# Side-chain edits in a minibinder against a transposase InsH N-terminal domain

The target was a transposase InsH N-terminal domain-containing protein from Eubacteriales, possibly represented here by a single domain.

Target sequence: MYSIDNQLKIEDFIFPYGELNQNNRWVKLTKIIPWNKFEARYAQKFINNGRPLKPFRIVLGSLIIKQKLNYSDRDTVEAIAENPYLQYFIGLKEFQH

Starting binder sequence (89 residues): DEEKLELLIELLDIFMEIIEDLKRRRKESDDEERRERYRRMMRFLKDALKVLENTDNEDVRQLARKFLRFVLSGKGEEEEEEEEEEEEE

Co-folded model of the target and the binder:
Amino acid sequence: MYSIDNQLKIEDFIFPYGELNQNNRWVKLTKIIPWNKFEARYAQKFINNGRPLKPFRIVLGSLIIKQKLNYSDRDTVEAIAENPYLQYFIGLKEFQH
Amino acid sequence: DEEKLELLIELLDIFMEIIEDLKRRRKESDDEERRERYRRMMRFLKDALKVLENTDNEDVRQLARKFLRFVLSGKGEEEEEEEEEEEEE
């Protein structure tokens, strides 16, 4: 089970196959998005449903990725699975295959 | 700084595009449950714009405020049911 960190920094992201570029556009976007503030608001809206939901950063991050790349839902999922920058963007602490 | 402003402008544009896509999907869907999910997601994105309006950067706050007024104005006649949002809080 992987964990999500809304304050994850790129240097803390575990990628075993090399060094990730801090100038990458997704890394820069990650730094400006107030993930903690968004998550607090999101959780408040869905508390009345009484159900645990996917971590907010994954949900919002996937929507942003899909829109920016103009991908289908399926292509977006596959891109995230193959791209460490996208995994970092949605809050994964280490590269997952 | 200028790079941070450019990134935030890009993020705001992406949010606007997602909202427009959700509007289109809502109009095209025959499934009421799906339409309600799209409506809830659009409301969430409008709230996210409000969060960006409260950032430390004054230029970003002004842009987010302008986008919020544009989104709300464009939905004024159909979406004047903003009082219904109070029931979901």

The site on the target was mostly helical. Its nonpolar surface included Leu29, Ile32, Ile33, Pro34, Phe38, Tyr42, Phe46, Phe56, Val59, Leu60, Leu63 and Ile64, accompanied by Gln67 and basic residues such as Lys28, Arg41, Lys45, Lys66 and Lys68. The binder's first helix lay along target residues 25–33 and 60–68, while its second faced mainly the region around target Phe38, Tyr42 and Phe56.

All structures and outcomes described here were computed, not measured. Each mutant was built on the running best, initially the starting design, and every edit refers to the binder.

## 1. Leu11→Gln/Asn54→Tyr

Relative to the starting design, Leu11→Gln/Asn54→Tyr weakened the predicted interaction with the target. In the first helix, Leu11 had rested against target Ile33, whereas Asn54 in the second had no lasting contact. The mutant could not be placed reliably. A polar amide may have suited the nonpolar patch poorly, although the tyrosine could also have contributed. The pair was dropped.

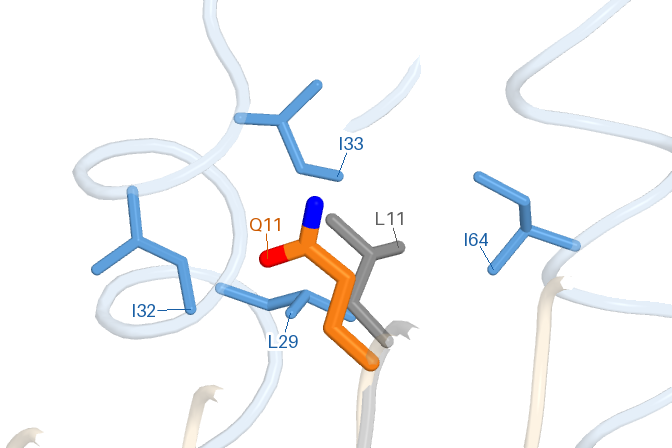
Leu11→Gln near target Leu29, Ile32, Ile33 and Ile64, with the old side chain gray, the new one orange and target residues blue. Here and below, any dashes link polar atoms that lie close in one sampled model; the text goes by what most predictions agree on, which may be fewer bonds.

## 2. Leu52→Ile/Glu89→Gln

Introduced into the running best, Leu52→Ile/Glu89→Gln produced no net change in predicted binding. Second-helix Leu52 had touched target Pro34 and Phe38, and the β-branched isoleucine held neither contact, suggesting that they were dispensable. Binder residue 89, at the end of the tail, engaged the target in neither form. The edits were not kept.

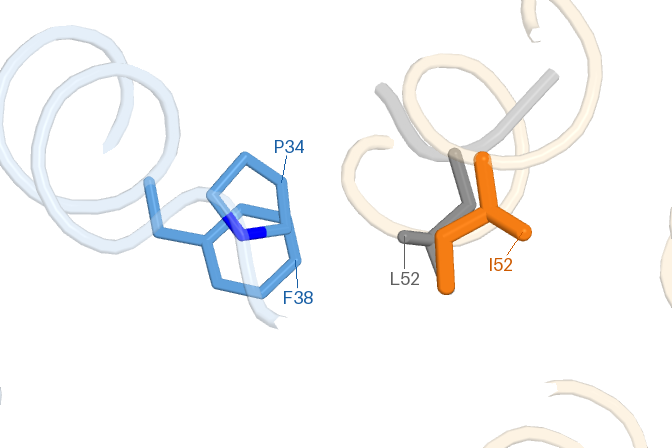
Leu52→Ile beside target Pro34 and Phe38.

## 3. Arg25→Phe/Leu45→Arg

With Arg25→Phe/Leu45→Arg, the complex was predicted to form far less readily. The binder's first-helix Arg25 had sat near the like charge of target Lys66, and its second-helix Leu45 had grazed target Leu60. No dependable binding geometry emerged. Any relief of repulsion may have been outweighed by placing a charge beside nonpolar Leu60, but the two effects were not separated. Both edits were discarded.

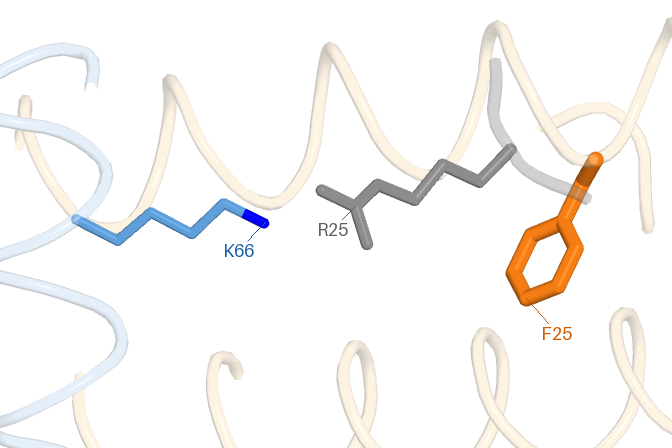
Arg25→Phe near target Lys66, with the mutant overlaid on the earlier design's pose.

## 4. Arg40→Gln/Phe44→Tyr

Arg40→Gln/Phe44→Tyr left the predicted interaction neither stronger nor weaker. In the second helix, Gln40 reached target Phe46, where the arginine had made no stable contact. Tyr44 preserved the phenylalanine's packing against target Tyr42 and Phe56 and also met Phe46. Binder Asp21 gained a salt bridge to target Lys66, while binder Asp47 stopped packing against target Arg41. The aromatic patch apparently tolerated a hydroxyl, and the running best stood.

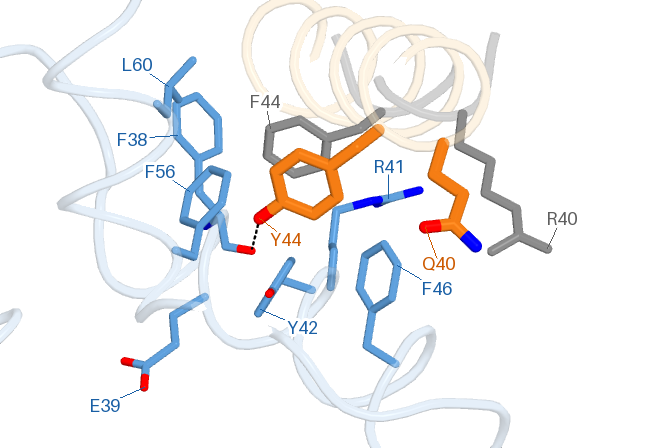
Phe44→Tyr and Arg40→Gln near target Arg41, Tyr42, Phe46 and Phe56.

## 5. Glu10→Tyr/Asp47→Asn

Glu10→Tyr/Asp47→Asn produced a loss in predicted binding. First-helix Glu10 had formed salt bridges with target Arg25 and Lys68, and second-helix Asp47 with target Arg41 and Lys45. Neither replacement carried a charge, and the mutant's position on the target was uncertain. Lost charge pairing was a plausible cause, though it could not be assigned to either site. The pair was rejected.

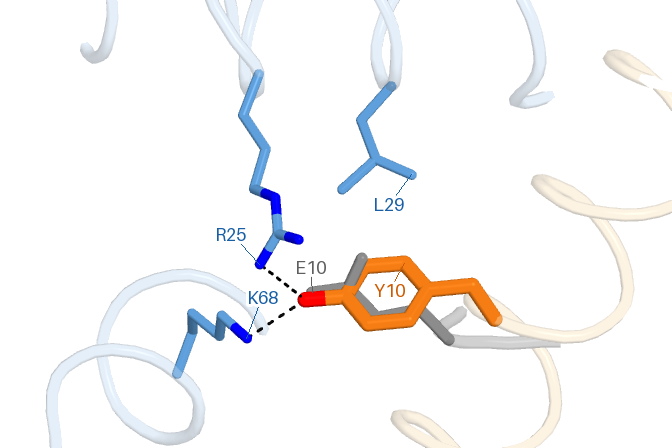
Glu10→Tyr near target Arg25, Leu29 and Lys68.

## 6. Phe15→Ile/Arg25→Glu

After Phe15→Ile/Arg25→Glu, the complex was expected to form less readily. The first-helix Phe15 ring had lain among target Phe38, Leu60 and Ile64, a space that isoleucine might fill less completely. Glutamate at binder position 25 could in principle attract target Lys66, but the model was too uncertain to show such a pairing. Neither edit was retained.

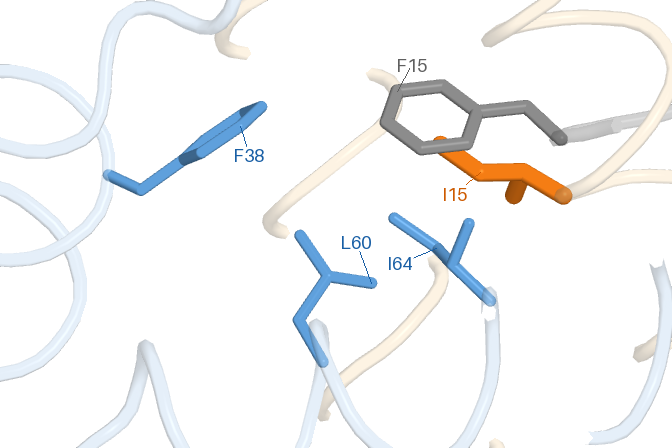
Phe15→Ile among target Phe38, Leu60 and Ile64.

## 7. Glu3→Gln/Glu88→Arg

Relative to the running best, Glu3→Gln/Glu88→Arg made the predicted interaction weaker. Near the start of the first helix, Glu3 had lain against target Lys28 and formed a salt bridge with it, while Glu88 in the tail had only brushed target Lys45. No trustworthy pose was obtained. Both edits removed negative charge near a target lysine, which may explain the loss, and both were set aside.

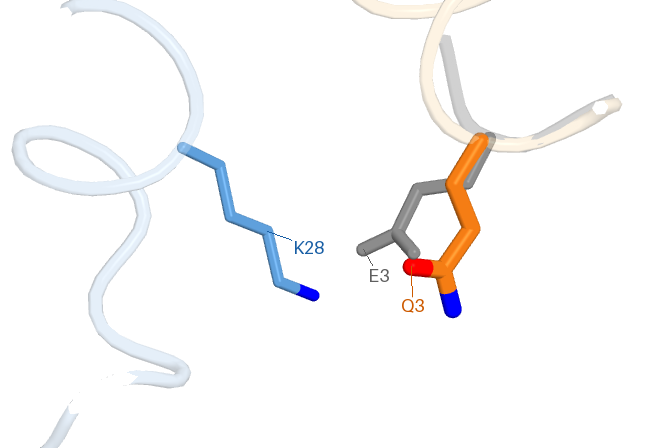
Glu3→Gln beside target Lys28.

## 8. Glu10→Ala/Phe44→Trp

Introducing Glu10→Ala/Phe44→Trp lowered predicted binding, and the mutant had no well-defined placement. Alanine could not reproduce the salt bridges from Glu10 to target Arg25 and Lys68, and tryptophan may have been too bulky for the space beside target Tyr42 and Phe56. As in mutant 5, removal of Glu10 accompanied a loss without being isolated. The running best was unchanged.

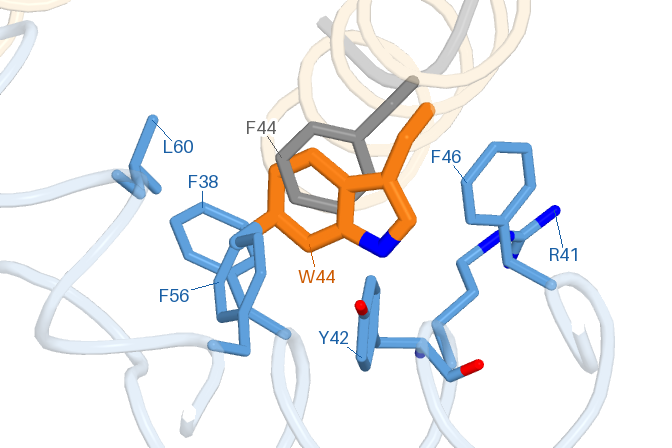
Phe44→Trp near target Tyr42, Phe46, Phe56 and Leu60.

## 9. Ile14→Val/Arg25→Glu

With Ile14→Val/Arg25→Glu, the complex was predicted to form less readily. First-helix Ile14 had fitted against target Ile64, Gln67 and Lys68, and the shorter valine may have loosened that fit. However, the new contacts could not be resolved, and every replacement of binder Arg25 had accompanied a loss, so that edit was also suspect. The pair was dropped.

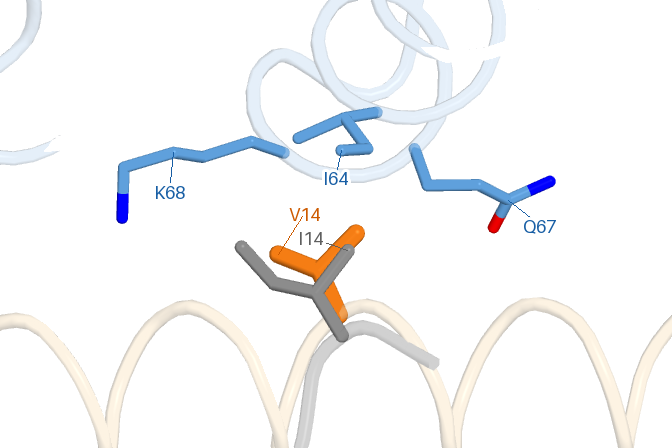
Ile14→Val beside target Ile64, Gln67 and Lys68.

## 10. Glu17→Lys/Phe44→His

Glu17→Lys/Phe44→His made the predicted interaction stronger. In the first helix, Lys17 only skimmed target Gln67, to which the glutamate had been hydrogen-bonded. His44 kept the contacts with target Tyr42 and Phe56 and added Lys45 and Phe46. Binder Met41 reached target Val59, and binder Leu7 lost target Arg25. A compact ring may have fitted well, but tyrosine had also reached Phe46 without benefit, and the lysine's share was unknown. This mutant became the running best.

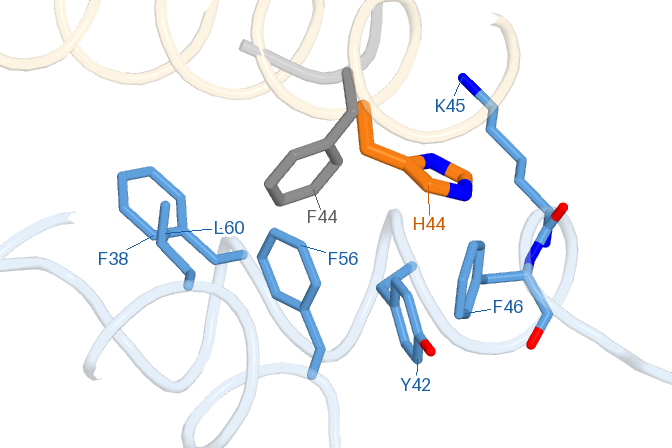
Phe44→His near target Tyr42, Lys45, Phe46 and Phe56.

## 11. Arg43→Asn/Asp47→Ala

Introduced into the new running best, Arg43→Asn/Asp47→Ala produced a large gain in predicted binding. In the second helix, Asn43 settled against target Phe46, where the arginine had held no contact. Ala47 gave up the salt bridge to target Lys45, stayed against Arg41 and added Tyr42.

Binder His44, Leu45 and Lys46 gained packing with target Val59, Leu60 and Phe46, respectively, while binder Met41 lost target Val59 and binder Leu52 lost target Pro34. Smaller, uncharged side chains may have let the helix seat more snugly on the nonpolar surface. Both edits were carried forward.

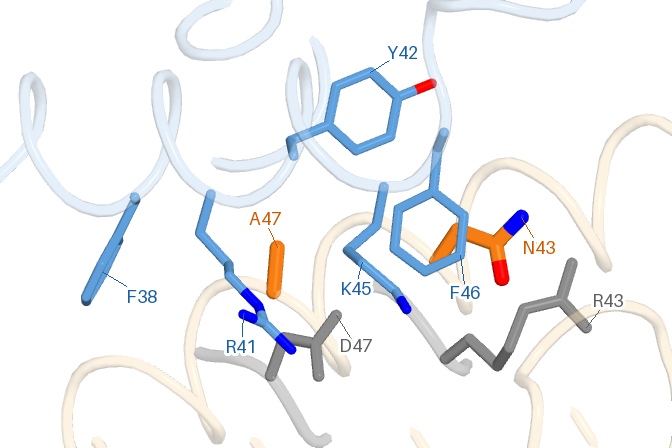
Asp47→Ala and Arg43→Asn near target Arg41, Tyr42, Lys45 and Phe46.

## 12. Leu45→Val/Glu84→Asp

After Leu45→Val/Glu84→Asp, the complex was expected to form about as readily. The shorter valine reduced the packing against target Leu60 to a glancing touch, and tail residue 84 stayed free of the target in both forms. A smaller nonpolar side chain thus seemed acceptable at binder position 45, but the edits were not adopted.

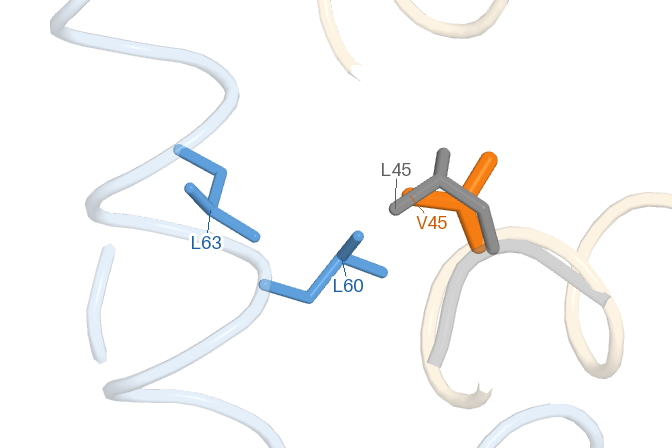
Leu45→Val near target Leu60 and Leu63.

## 13. Ala47→Asp/Glu87→Asp

Relative to the running best, Ala47→Asp/Glu87→Asp made the predicted interaction much weaker. Asp47 formed salt bridges with target Arg41 and Lys45 in place of the alanine's packing against Arg41 and Tyr42. Binder Ile14, Asn43 and His44 lost target Lys68, Phe46 and Val59, respectively, although contacts with target Pro34 and Phe38 were gained.

Because tail residue 87 made no lasting contact, the reversal at position 47 was the likelier cause. Close packing there appeared to be worth more than charge pairing, and Ala47 was kept with the rest of the running best.

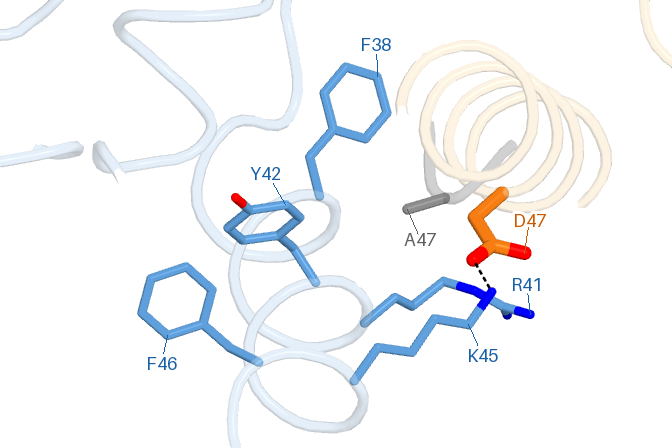
Ala47→Asp near target Arg41, Tyr42 and Lys45.

## 14. Leu7→Gln/His44→Leu

Leu7→Gln/His44→Leu produced no net change in predicted binding. First-helix Gln7 retained target Ile32 but lost Lys28. Leu44 met target Tyr42, Phe56 and Val59 just as the histidine had, and binder Phe15 picked up target Phe38. Position 44 therefore seemed to need neither an imidazole nor any aromatic ring. The mutant was not carried forward.

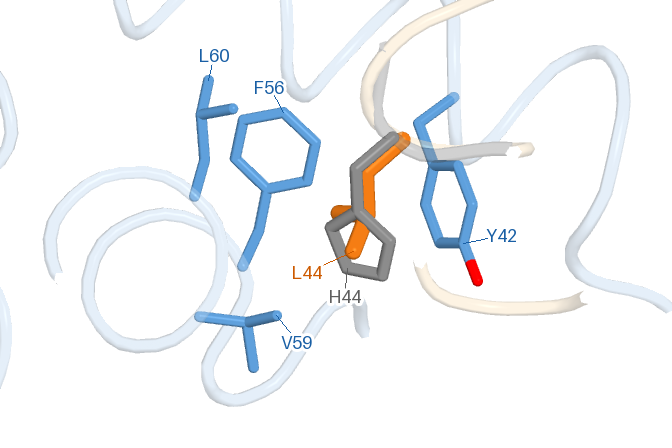
His44→Leu among target Tyr42, Phe56, Val59 and Leu60.

## 15. Leu8→Met/Lys46→Leu

With Leu8→Met/Lys46→Leu, the complex was predicted to form as readily as before. In the first helix, methionine took over the leucine's nonpolar contact with target Ile32. In the second, Leu46 only grazed target Phe46, against which the longer lysine had rested. Neither position appeared very selective, and the running best stood.

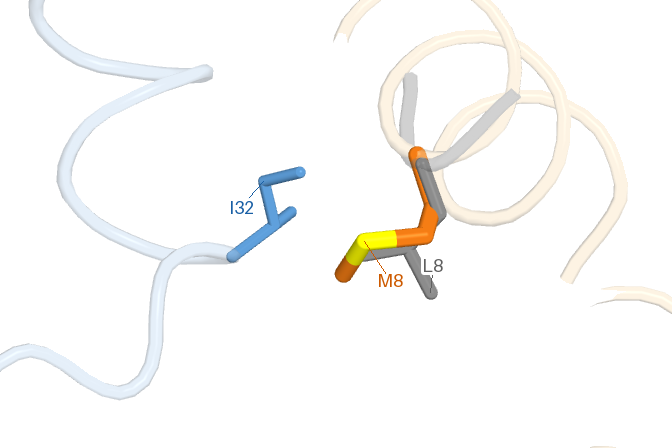
Leu8→Met beside target Ile32.

## 16. Lys50→Asp/Glu87→Met

Lys50→Asp/Glu87→Met made the predicted interaction neither stronger nor weaker. Second-helix Lys50 had lain against target Arg41 despite their like charges. Aspartate kept that packing and formed salt bridges with target Arg41 and Lys45, while tail residue 87 remained unengaged. The better charge match brought no benefit, perhaps because exposed ion pairs compete with water. The edits were not kept.

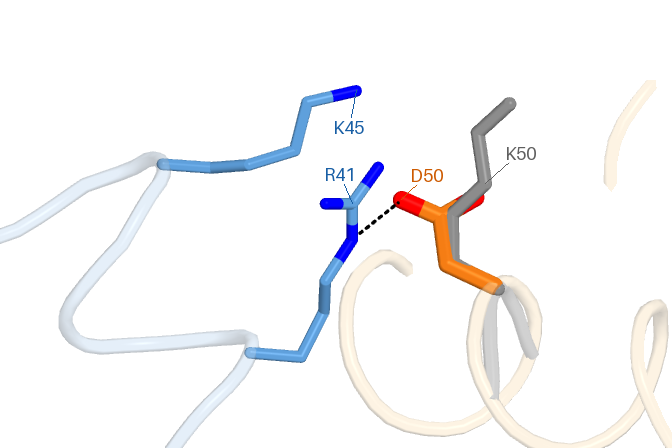
Lys50→Asp near target Arg41 and Lys45.

## 17. Asn43→Asp/Ala48→Gln

Introduced into the running best, Asn43→Asp/Ala48→Gln produced a large loss in predicted binding. Asp43 lost the asparagine's contact with target Phe46. Second-helix Gln48 still touched target Phe38, as the alanine had, but the binder shifted. Binder Lys4 and Leu7 left target Ile32, and binder Ile18 left target Gln67, while new contacts arose with target Phe38, Phe46 and Phe56. Extra bulk at position 48, a charge at 43, or both may have unseated the helices. The pair was rejected.

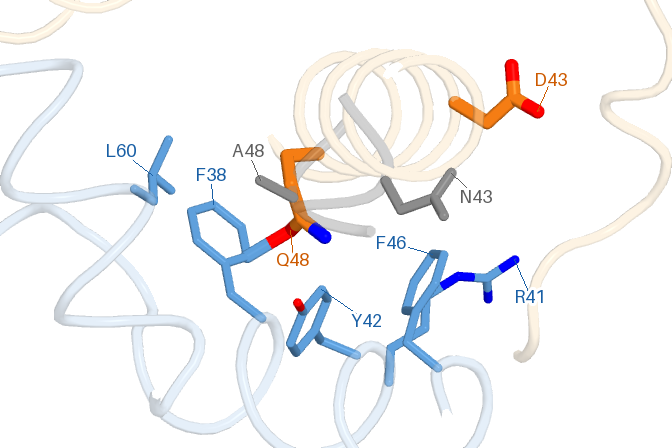
Ala48→Gln and Asn43→Asp near target Phe38, Tyr42 and Phe46.

## 18. Ile18→Val/Lys46→Ile

After Ile18→Val/Lys46→Ile, the complex was expected to form about as readily. First-helix Val18 kept target Leu63 and Gln67 but no longer reached Ile64. Ile46 lay against target Phe46 as the lysine had, and binder Phe15 gained target Phe38. These modest changes in packing appeared to be tolerated, and the running best was retained.

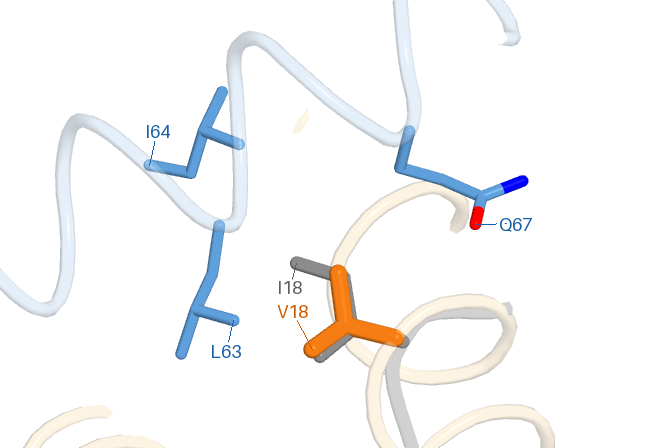
Ile18→Val beside target Leu63, Ile64 and Gln67.

## Final design and preferences of the target

The best design overall was mutant 11, carrying Glu17→Lys/Arg43→Asn/Phe44→His/Asp47→Ala. It was predicted to bind far better than the starting design, and its interface was modelled with confidence.

Final binder sequence: DEEKLELLIELLDIFMKIIEDLKRRRKESDDEERRERYRRMMNHLKAALKVLENTDNEDVRQLARKFLRFVLSGKGEEEEEEEEEEEEE

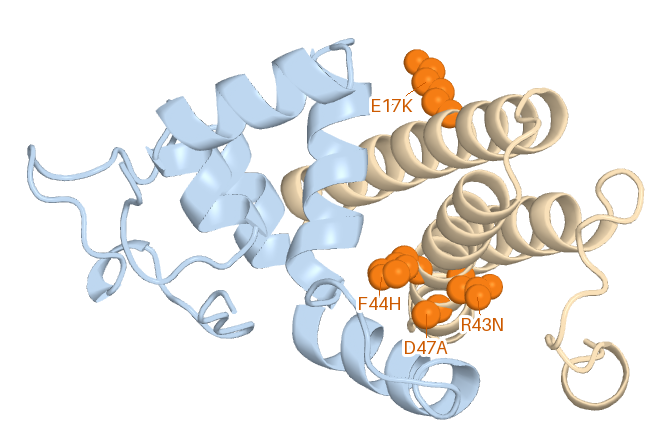
The final complex, with the target pale blue, the binder pale orange and side chains that differ from the start shown as orange spheres.

On the binder's first helix, the predictions favored keeping nonpolar Leu11, Ile14 and Phe15 against the target surface formed by Ile33, Leu60 and Ile64, with acidic Glu3 and Glu10 opposite target Lys28 and Lys68. They also favored keeping binder Arg25, which paired with target Asp73 in the final model. Each of these preferences rested on paired edits with uncertain poses.

On the second helix, the predictions favored close packing against the target's aromatic residues. The best-supported choice was alanine at binder position 47, against target Arg41 and Tyr42. Alanine at 48 suited target Phe38, neutral asparagine at 43 suited target Phe46, and a medium-sized side chain such as histidine or leucine at 44 suited target Tyr42, Phe56 and Val59. Binder positions 7, 8, 18, 46, 50 and 52 tolerated the replacements tried.

The predictions disfavored aspartate at binder position 47 despite its salt bridges. Less certainly, they also argued against aspartate at 43, tryptophan at 44, arginine at 45 and glutamine at 48, suggesting that this face of the helix should be kept free of added bulk and buried charge.